# Fitting a nanobody to bacterial acyl carrier protein

The surface this nanobody covers on bacterial acyl carrier protein is mostly helical, with a loop along one side. It mixes exposed hydrophobic side chains with many glutamates and aspartates.

Target sequence: MKNIEKRIKKIITDILDIKEENISNNASFIDDLGADSLDTVELIMALEEEFDIEISDEAAEKMNTIQQSIDYIKKYCKT

Starting nanobody: EVQLVESGGRLVRTGGSLRLSCAASGSISSIYAMGWFRQAPGKEREVVALIAMRGGRTWHADFVKGRFTISRDNAKNTVYLQMNSLKPEDTAVYYCAAGARGSSTHYWGQGTQVTVSS

Here is the predicted structure of the unmutated complex.
Amino acid sequence: MKNIEKRIKKIITDILDIKEENISNNASFIDDLGADSLDTVELIMALEEEFDIEISDEAAEKMNTIQQSIDYIKKYCKT
Amino acid sequence: EVQLVESGGRLVRTGGSLRLSCAASGSISSIYAMGWFRQAPGKEREVVALIAMRGGRTWHADFVKGRFTISRDNAKNTVYLQMNSLKPEDTAVYYCAAGARGSSTHYWGQGTQVTVSS
Repeated sequence: MKNIEKRIKKIITDILDIKEENISNNASFIDDLGADSLDTVELIMALEEEFDIEISDEAAEKMNTIQQSIDYIKKYCKT
Repeated sequence: EVQLVESGGRLVRTGGSLRLSCAASGSISSIYAMGWFRQAPGKEREVVALIAMRGGRTWHADFVKGRFTISRDNAKNTVYLQMNSLKPEDTAVYYCAAGARGSSTHYWGQGTQVTVSS
């Protein structure tokens, strides 16, 4: 897996329609980046497709920031 | 480019059932999700249901939960919306939509009219 962080940020910026330069890895999708519940569903779906993984509902509930997404994906994607 | 073609919309009676289909073609390898939206006259377009192209993850709006079910046929790049217990309030043009990696906008079909009579 190459450039996991960059790939995750691209997905997030596309779905939320925001610029990458406005993103802290610790920013909350909902509280800081303006995501609603539908945006978070689409984000999970896009991450599953991009990285060829399945993200359980329990795991999705814990993925509230970019950094948490990076950590999860690094754990479950082979490098 | 992705092309989406809806079919199956028609007139049905209250309490009836209907199945909509959406076939995707073109550059479909980048699609991460497909779904259905609807727009009634004088109202904003609203999301009805989404399905992930990987795995079985689905999402349904509360106003259709228990009545509508989204599904797909992986072999045919086709998604379906099974609509049961139809109400006059479900009358709308139903649009197929797709979200694709690398794009901030969704692809849209031309729509299929569903009319539910008393």

All structures here are computed models, and the binding outcomes drawn from them are predictions rather than measurements. Numbering is sequential along each chain and follows no antibody scheme. Each variant is built on, and compared with, the best design so far, called the template.

## 1. L50Q

Binder L50, in CDR2, rests against target L38, E42 and M45. L50Q is predicted to render the binder less potent than the template, so leucine stays.

No reliable pose emerges. A polar amide is probably a poor partner for the target's leucine and methionine.

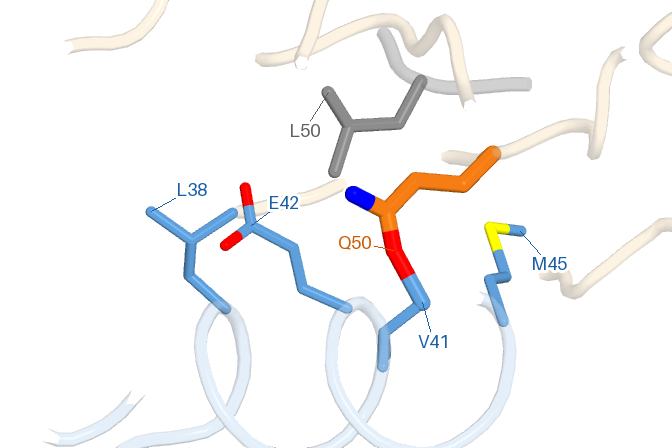
L50Q beside target L38, V41, E42 and M45, with the old side chain gray, the new one orange and target residues blue. Throughout, dashed lines are the polar contacts of just the one model drawn; the text counts only contacts that most of the models share.

## 2. R101L

In CDR3, R101 forms a salt bridge with target E50. The R101L variant is expected to bind more tightly, and becomes the template.

Leucine still touches target E50 and adds I11, A46 and E49. Covering this partly nonpolar patch seems worth more than the ion pair.

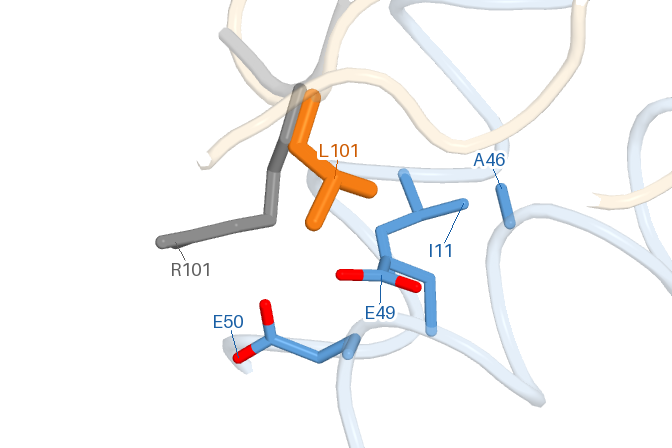
R101L with target I11, A46, E49 and E50.

## 3. A100V and S104T

Also in CDR3, A100 has no stable contact, while S104 lies against target D14. The variant with A100V and S104T is a better binder in the models, and both changes carry forward.

V100 finds no lasting partner and T104 still meets target D14, so contacts do not explain the gain. These β-branched residues might steady the loop, but neither is tested alone.

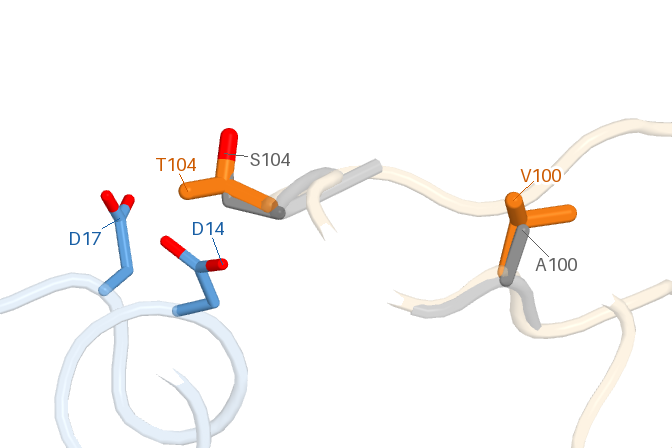
S104T and A100V with target D14 and D17.

## 4. I28T, A52G, R54V and T105D

In CDR2, A52 touches target M45, and R54 touches target E48 and pairs with D52. Binder I28 (CDR1) and T105 (CDR3) lack steady partners. Once all four changes are introduced, predicted binding is about the same, and the template stands.

G52 only grazes target M45, V54 lies against target E48 and E49, and T28 and D105 remain unengaged. The lost salt bridge appears dispensable or compensated.

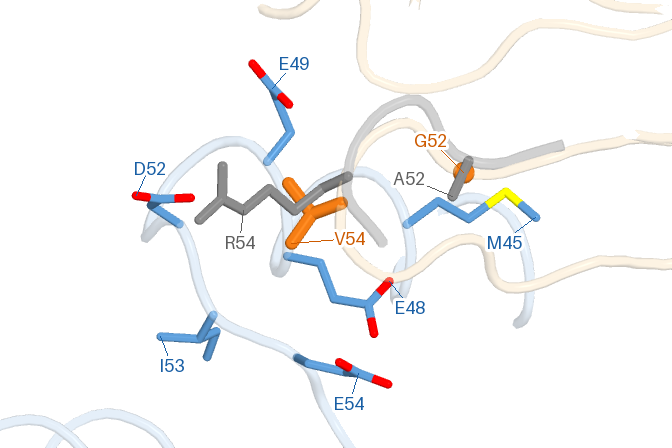
R54V and A52G with target M45, E48, E49 and D52.

## 5. Y32K, M53Y, R57A and T104Y

Y32, in CDR1, covers target I15, M45, A46 and E49 and hydrogen-bonds to E42. R57, in CDR2, lies along target I44 and M45, forms salt bridges with E48 and D57, and hydrogen-bonds to the I55 backbone. Binder M53 brushes target E49, and T104 meets target D14. Computed affinity following these changes turns out far lower, and they are dropped.

The variant cannot be placed with confidence. Losing the well-connected Y32 and R57 is the likely cause, though their shares cannot be separated here.

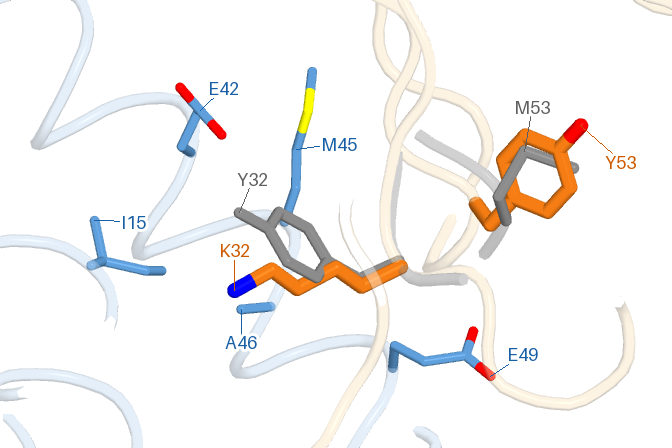
Y32K and M53Y laid onto the template's pose, with target I15, E42, M45, A46 and E49.

## 6. S29R, I51R, G55K and L101I

S29 in CDR1 and I51 and G55 in CDR2 graze target E49, M45 and E54, respectively. L101 covers target I11, A46, E49 and E50. Versus the template, this variant is predicted to bind about equally well, and it is not kept.

K55 reaches target E48, E49 and I53 and pairs with D52, while binder R54 shifts its contacts toward target E49. I101 retains only target I11 and A46, and the new arginines touch little or nothing. Gains and losses may cancel.

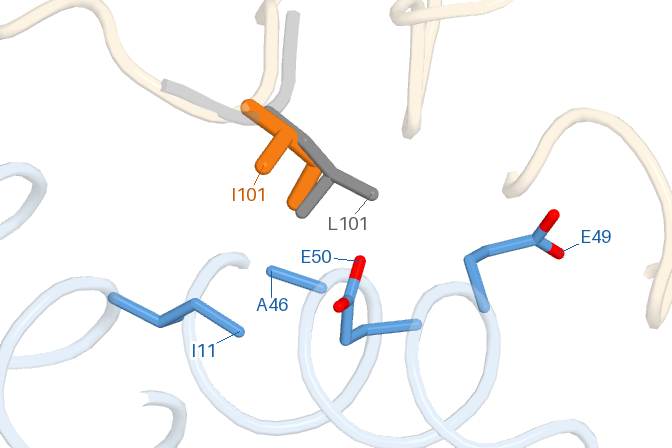
L101I with target I11, A46, E49 and E50.

## 7. R57I and T104S

Binder R57 links target I44, M45, E48, I55 and D57, and T104 meets target D14. Together, R57I and T104S are predicted to render the binder less potent, so the template stays.

I57 touches only target M45, and binder L50 loses target E42 and M45. S104 keeps its contact. Isoleucine's inability to make arginine's polar bonds is a plausible cause, although reverting position 104 may contribute.

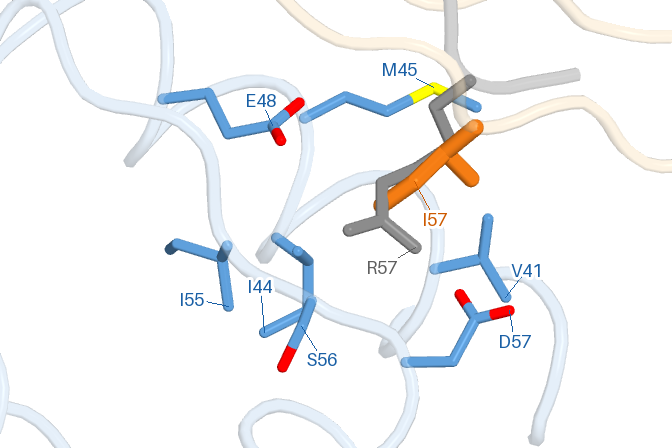
R57I with target I44, M45, E48, I55 and D57.

## 8. S29R, I31N, R57E and G102K

In CDR1, S29 and I31 skim target E49, and in CDR3, G102 skims target K10 and D14. Binder R57 bridges target E48 and D57. The variant is expected to bind far less tightly than the template and is discarded.

There is no dependable pose to inspect. Glutamate at binder position 57 would face two carboxylates, suggesting repulsion, but the other changes may also matter.

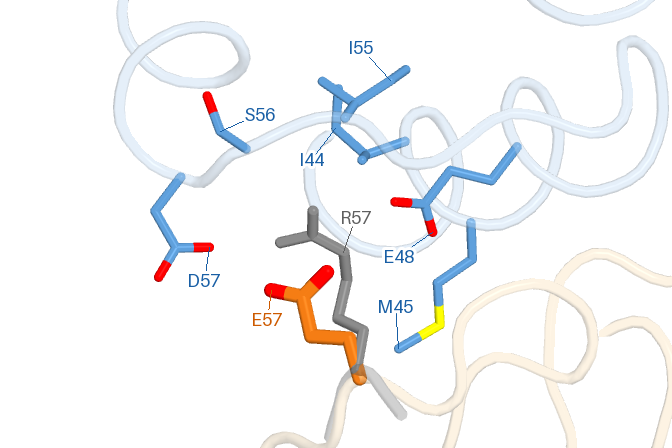
R57E laid onto the template's pose, with target I44, M45, E48, I55 and D57.

## 9. R54V

Binder R54, which touches target E48 and pairs with D52, now changes alone. The R54V variant is modelled as about as good a binder as the template, which is retained.

Valine settles against target E48 and E49. The salt bridge apparently offers no more than this packing, perhaps because water competes for the charges.

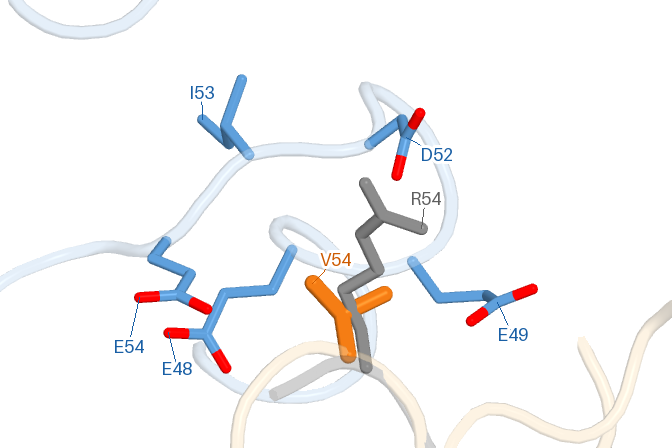
R54V with target E48, E49 and D52.

## 10. L50I and R54N

Binder L50 contacts target L38, E42 and M45, and R54 contacts target E48 and D52. Once L50I and R54N are introduced, the nanobody becomes a much weaker binder by prediction, and neither is kept.

The pose shifts. I50 meets target L38 and V41, and N54 has no steady partner. Binder Y32 loses target A46 and E49, and A33 loses target M45, while CDR3 picks up target D17, L38 and D39. Isoleucine branches closer to the backbone than leucine and may seat the binder differently, although R54N could share the blame.

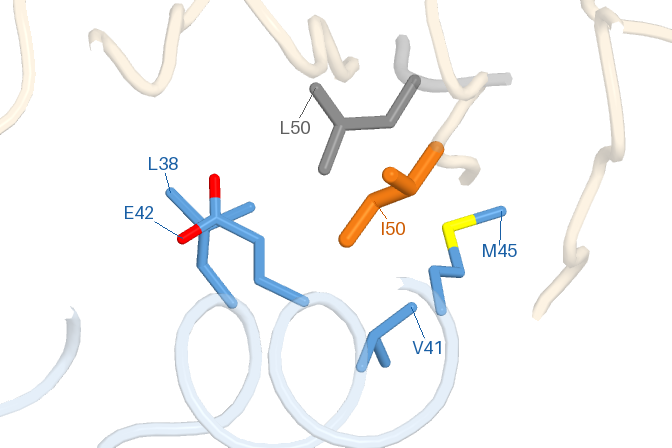
L50I with target L38, V41, E42 and M45.

## 11. R54G and G102S

Binder R54 engages target E48 and D52, while G102 lightly touches target K10 and D14. Predicted affinity following R54G and G102S turns out lower, leaving the template in place.

G54 scarcely reaches target E48 and E49, and S102 grazes target D14. Binder L50 also loses target E42, and L101 loses target E49. Since valine is tolerated, position 54 may need some bulk more than charge, though G102S is not isolated.

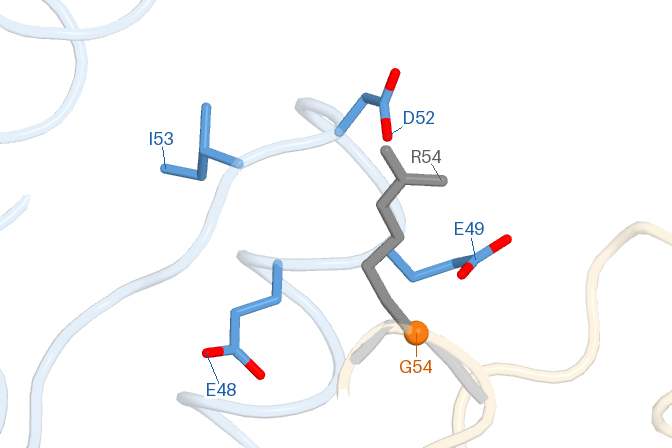
R54G with target E48, E49, D52 and I53.

## 12. G55H and R57Y

Binder G55 brushes target E54, and R57 spans target I44, M45, E48, I55 and D57. Versus the template, this pair binds far worse in the models and is set aside.

H55 contacts target E48 and E54 and hydrogen-bonds to the I53 backbone, but Y57 merely grazes target M45. Binder L50 again loses target E42 and M45. The histidine's new contacts seemingly cannot replace the arginine's network.

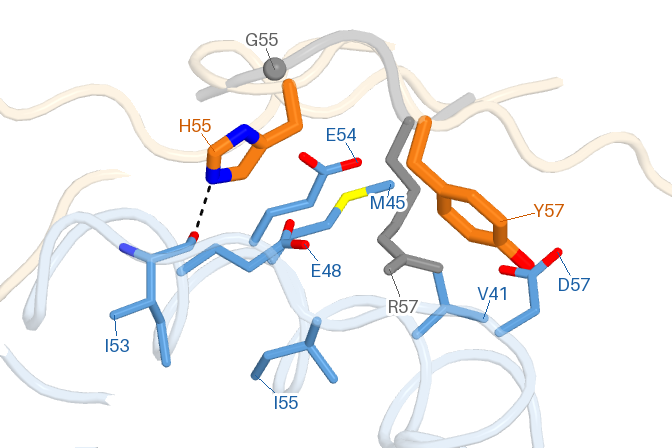
R57Y and G55H with target M45, E48, I53, E54 and D57.

## 13. A52G, R54V, T105E and H106Y

Binder A52 touches target M45, R54 engages target E48 and D52, and T105 has no stable contact. H106, in CDR3, hydrogen-bonds to target E42. These changes are predicted to render the binder more potent, and all four enter the template.

Y106 keeps the hydrogen bond and also lies against target E42. G52 grazes target M45, V54 meets target E48 and E49, and E105 stays unengaged. Binder R57 gains target V41, while A33 loses target M45. Variant 4 shares A52G and R54V without a gain, which points toward H106Y, but the two also differ at positions 28 and 105.

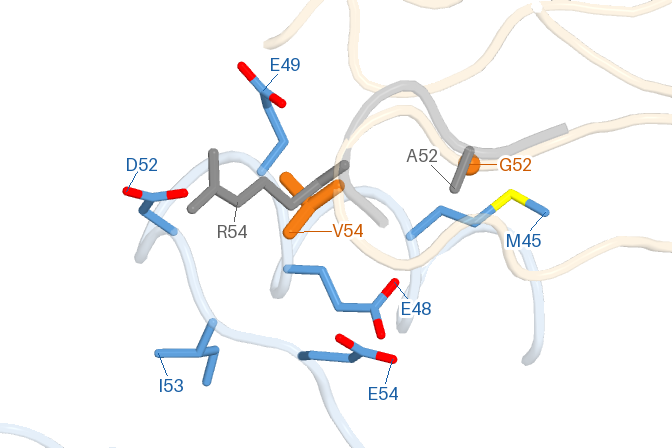
R54V and A52G with target M45, E48, E49 and D52.

## 14. M53D, G55D, G102K and Y106D

Binder M53 skims target E49, G55 skims target E48 and E54, and G102 skims target K10 and D14. Y106 holds target E42. The variant is expected to bind far less tightly, so the template is unchanged.

Modelling yields no trustworthy pose. Each new aspartate would sit near a target glutamate, making repulsion a reasonable explanation, though no single change can be blamed.

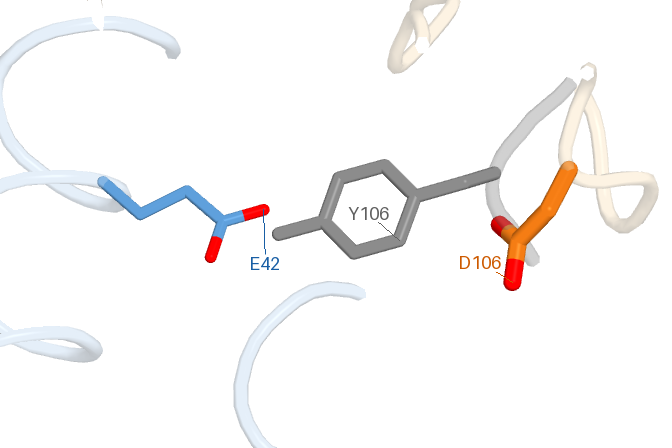
Y106D laid onto the template's pose, with target E42.

## 15. R57K

Binder R57 now touches target V41, I44 and M45, bridges E48 and D57, and bonds to the I55 backbone. The R57K variant is computed to be roughly as good a binder as the template, which keeps arginine.

Lysine preserves the contact with target I44, the I55 hydrogen bond and the D57 salt bridge. The backbone of binder G55 gains a hydrogen bond to target E48. A long, positive side chain seems to be what counts, and alanine, isoleucine, glutamate and tyrosine do not supply one.

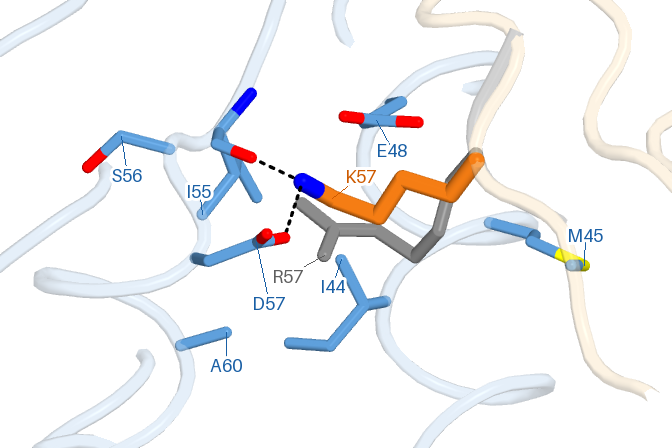
R57K with target I44, M45, E48, I55 and D57.

## 16. T104H

Binder T104 rests on target D14. Once T104H is introduced, predicted binding becomes neither appreciably tighter nor weaker, and threonine stays.

Histidine reaches target D17 as well as D14. The extra contact may be too exposed to solvent to add much.

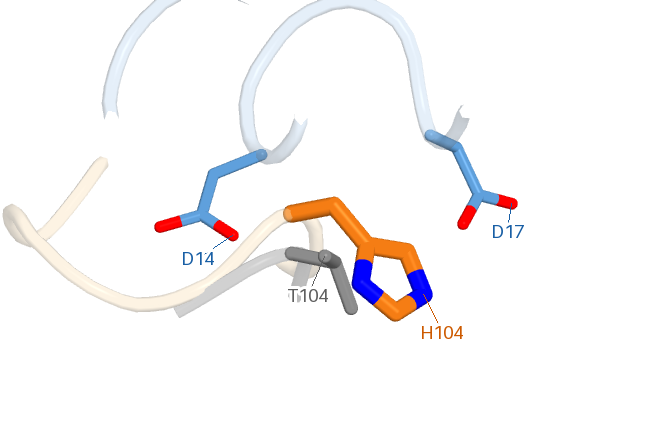
T104H with target D14 and D17.

## 17. Y32K

Binder Y32 spreads across target I15, E42, M45, A46 and E49, with a hydrogen bond to E42. Predicted affinity following Y32K turns out far lower, and tyrosine is retained.

No convincing pose is found. Lysine complements the target's charge, but presumably cannot replace a broad ring over nonpolar surface. This change alone could account for the outcome of variant 5.

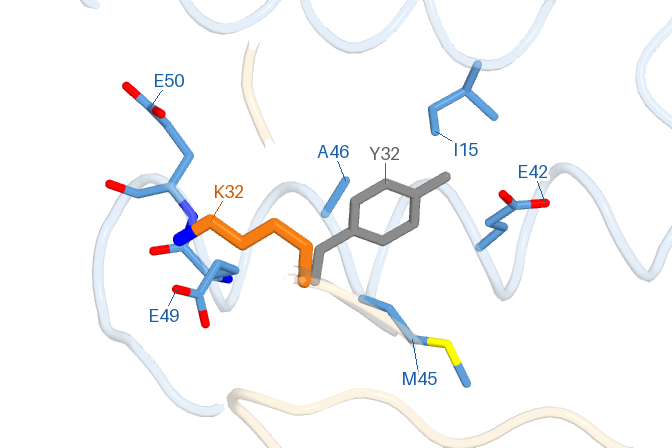
Y32K laid onto the template's pose, with target I15, E42, M45, A46 and E49.

## The resulting design

The best design is variant 13, carrying A52G, R54V, A100V, R101L, S104T, T105E and H106Y. It is predicted to bind far better than the starting nanobody, with moderate confidence in the modelled interface.

Final sequence: EVQLVESGGRLVRTGGSLRLSCAASGSISSIYAMGWFRQAPGKEREVVALIGMVGGRTWHADFVKGRFTISRDNAKNTVYLQMNSLKPEDTAVYYCAAGVLGSTEYYWGQGTQVTVSS

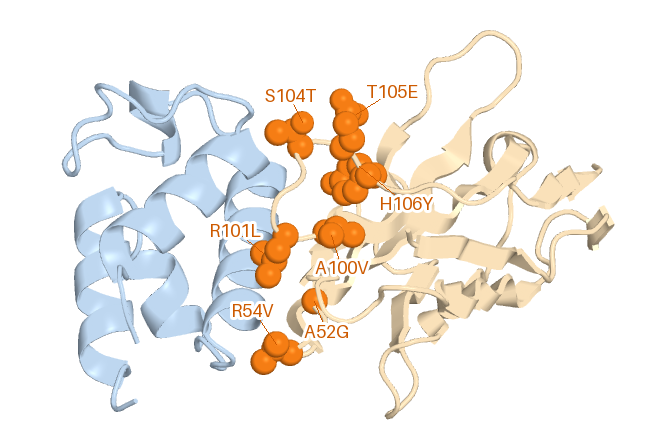
The final complex, with the target pale blue, the binder pale orange and side chains that differ from the start as orange spheres.

## What this target wants

The predictions favor an interface carried by binder positions 32, 50, 57 and 101. Tyrosine suits 32, covering nonpolar surface while bonding to target E42. Leucine suits 50, against target L38 and M45, with framework V47 and CDR2 W59 also covering target L38. Position 57 favors arginine or lysine reaching target I55 and D57, and 101 favors an aliphatic side chain over target I11 and A46.

Around this core, binder position 54 accepts valine or arginine, and 104 accepts threonine or histidine. Tyrosine at 106 looks helpful, although it is never tested alone.

The predictions argue against lysine at 32, glutamine at 50 and, from combined changes, losing the positive charge at 57 or placing acids opposite target carboxylates. Isoleucine at 50 and glycine or asparagine at 54 are also suspect. Acidic as this target is, the models favor covering its hydrophobic patches, with one well-placed positive charge, over simply adding basic residues.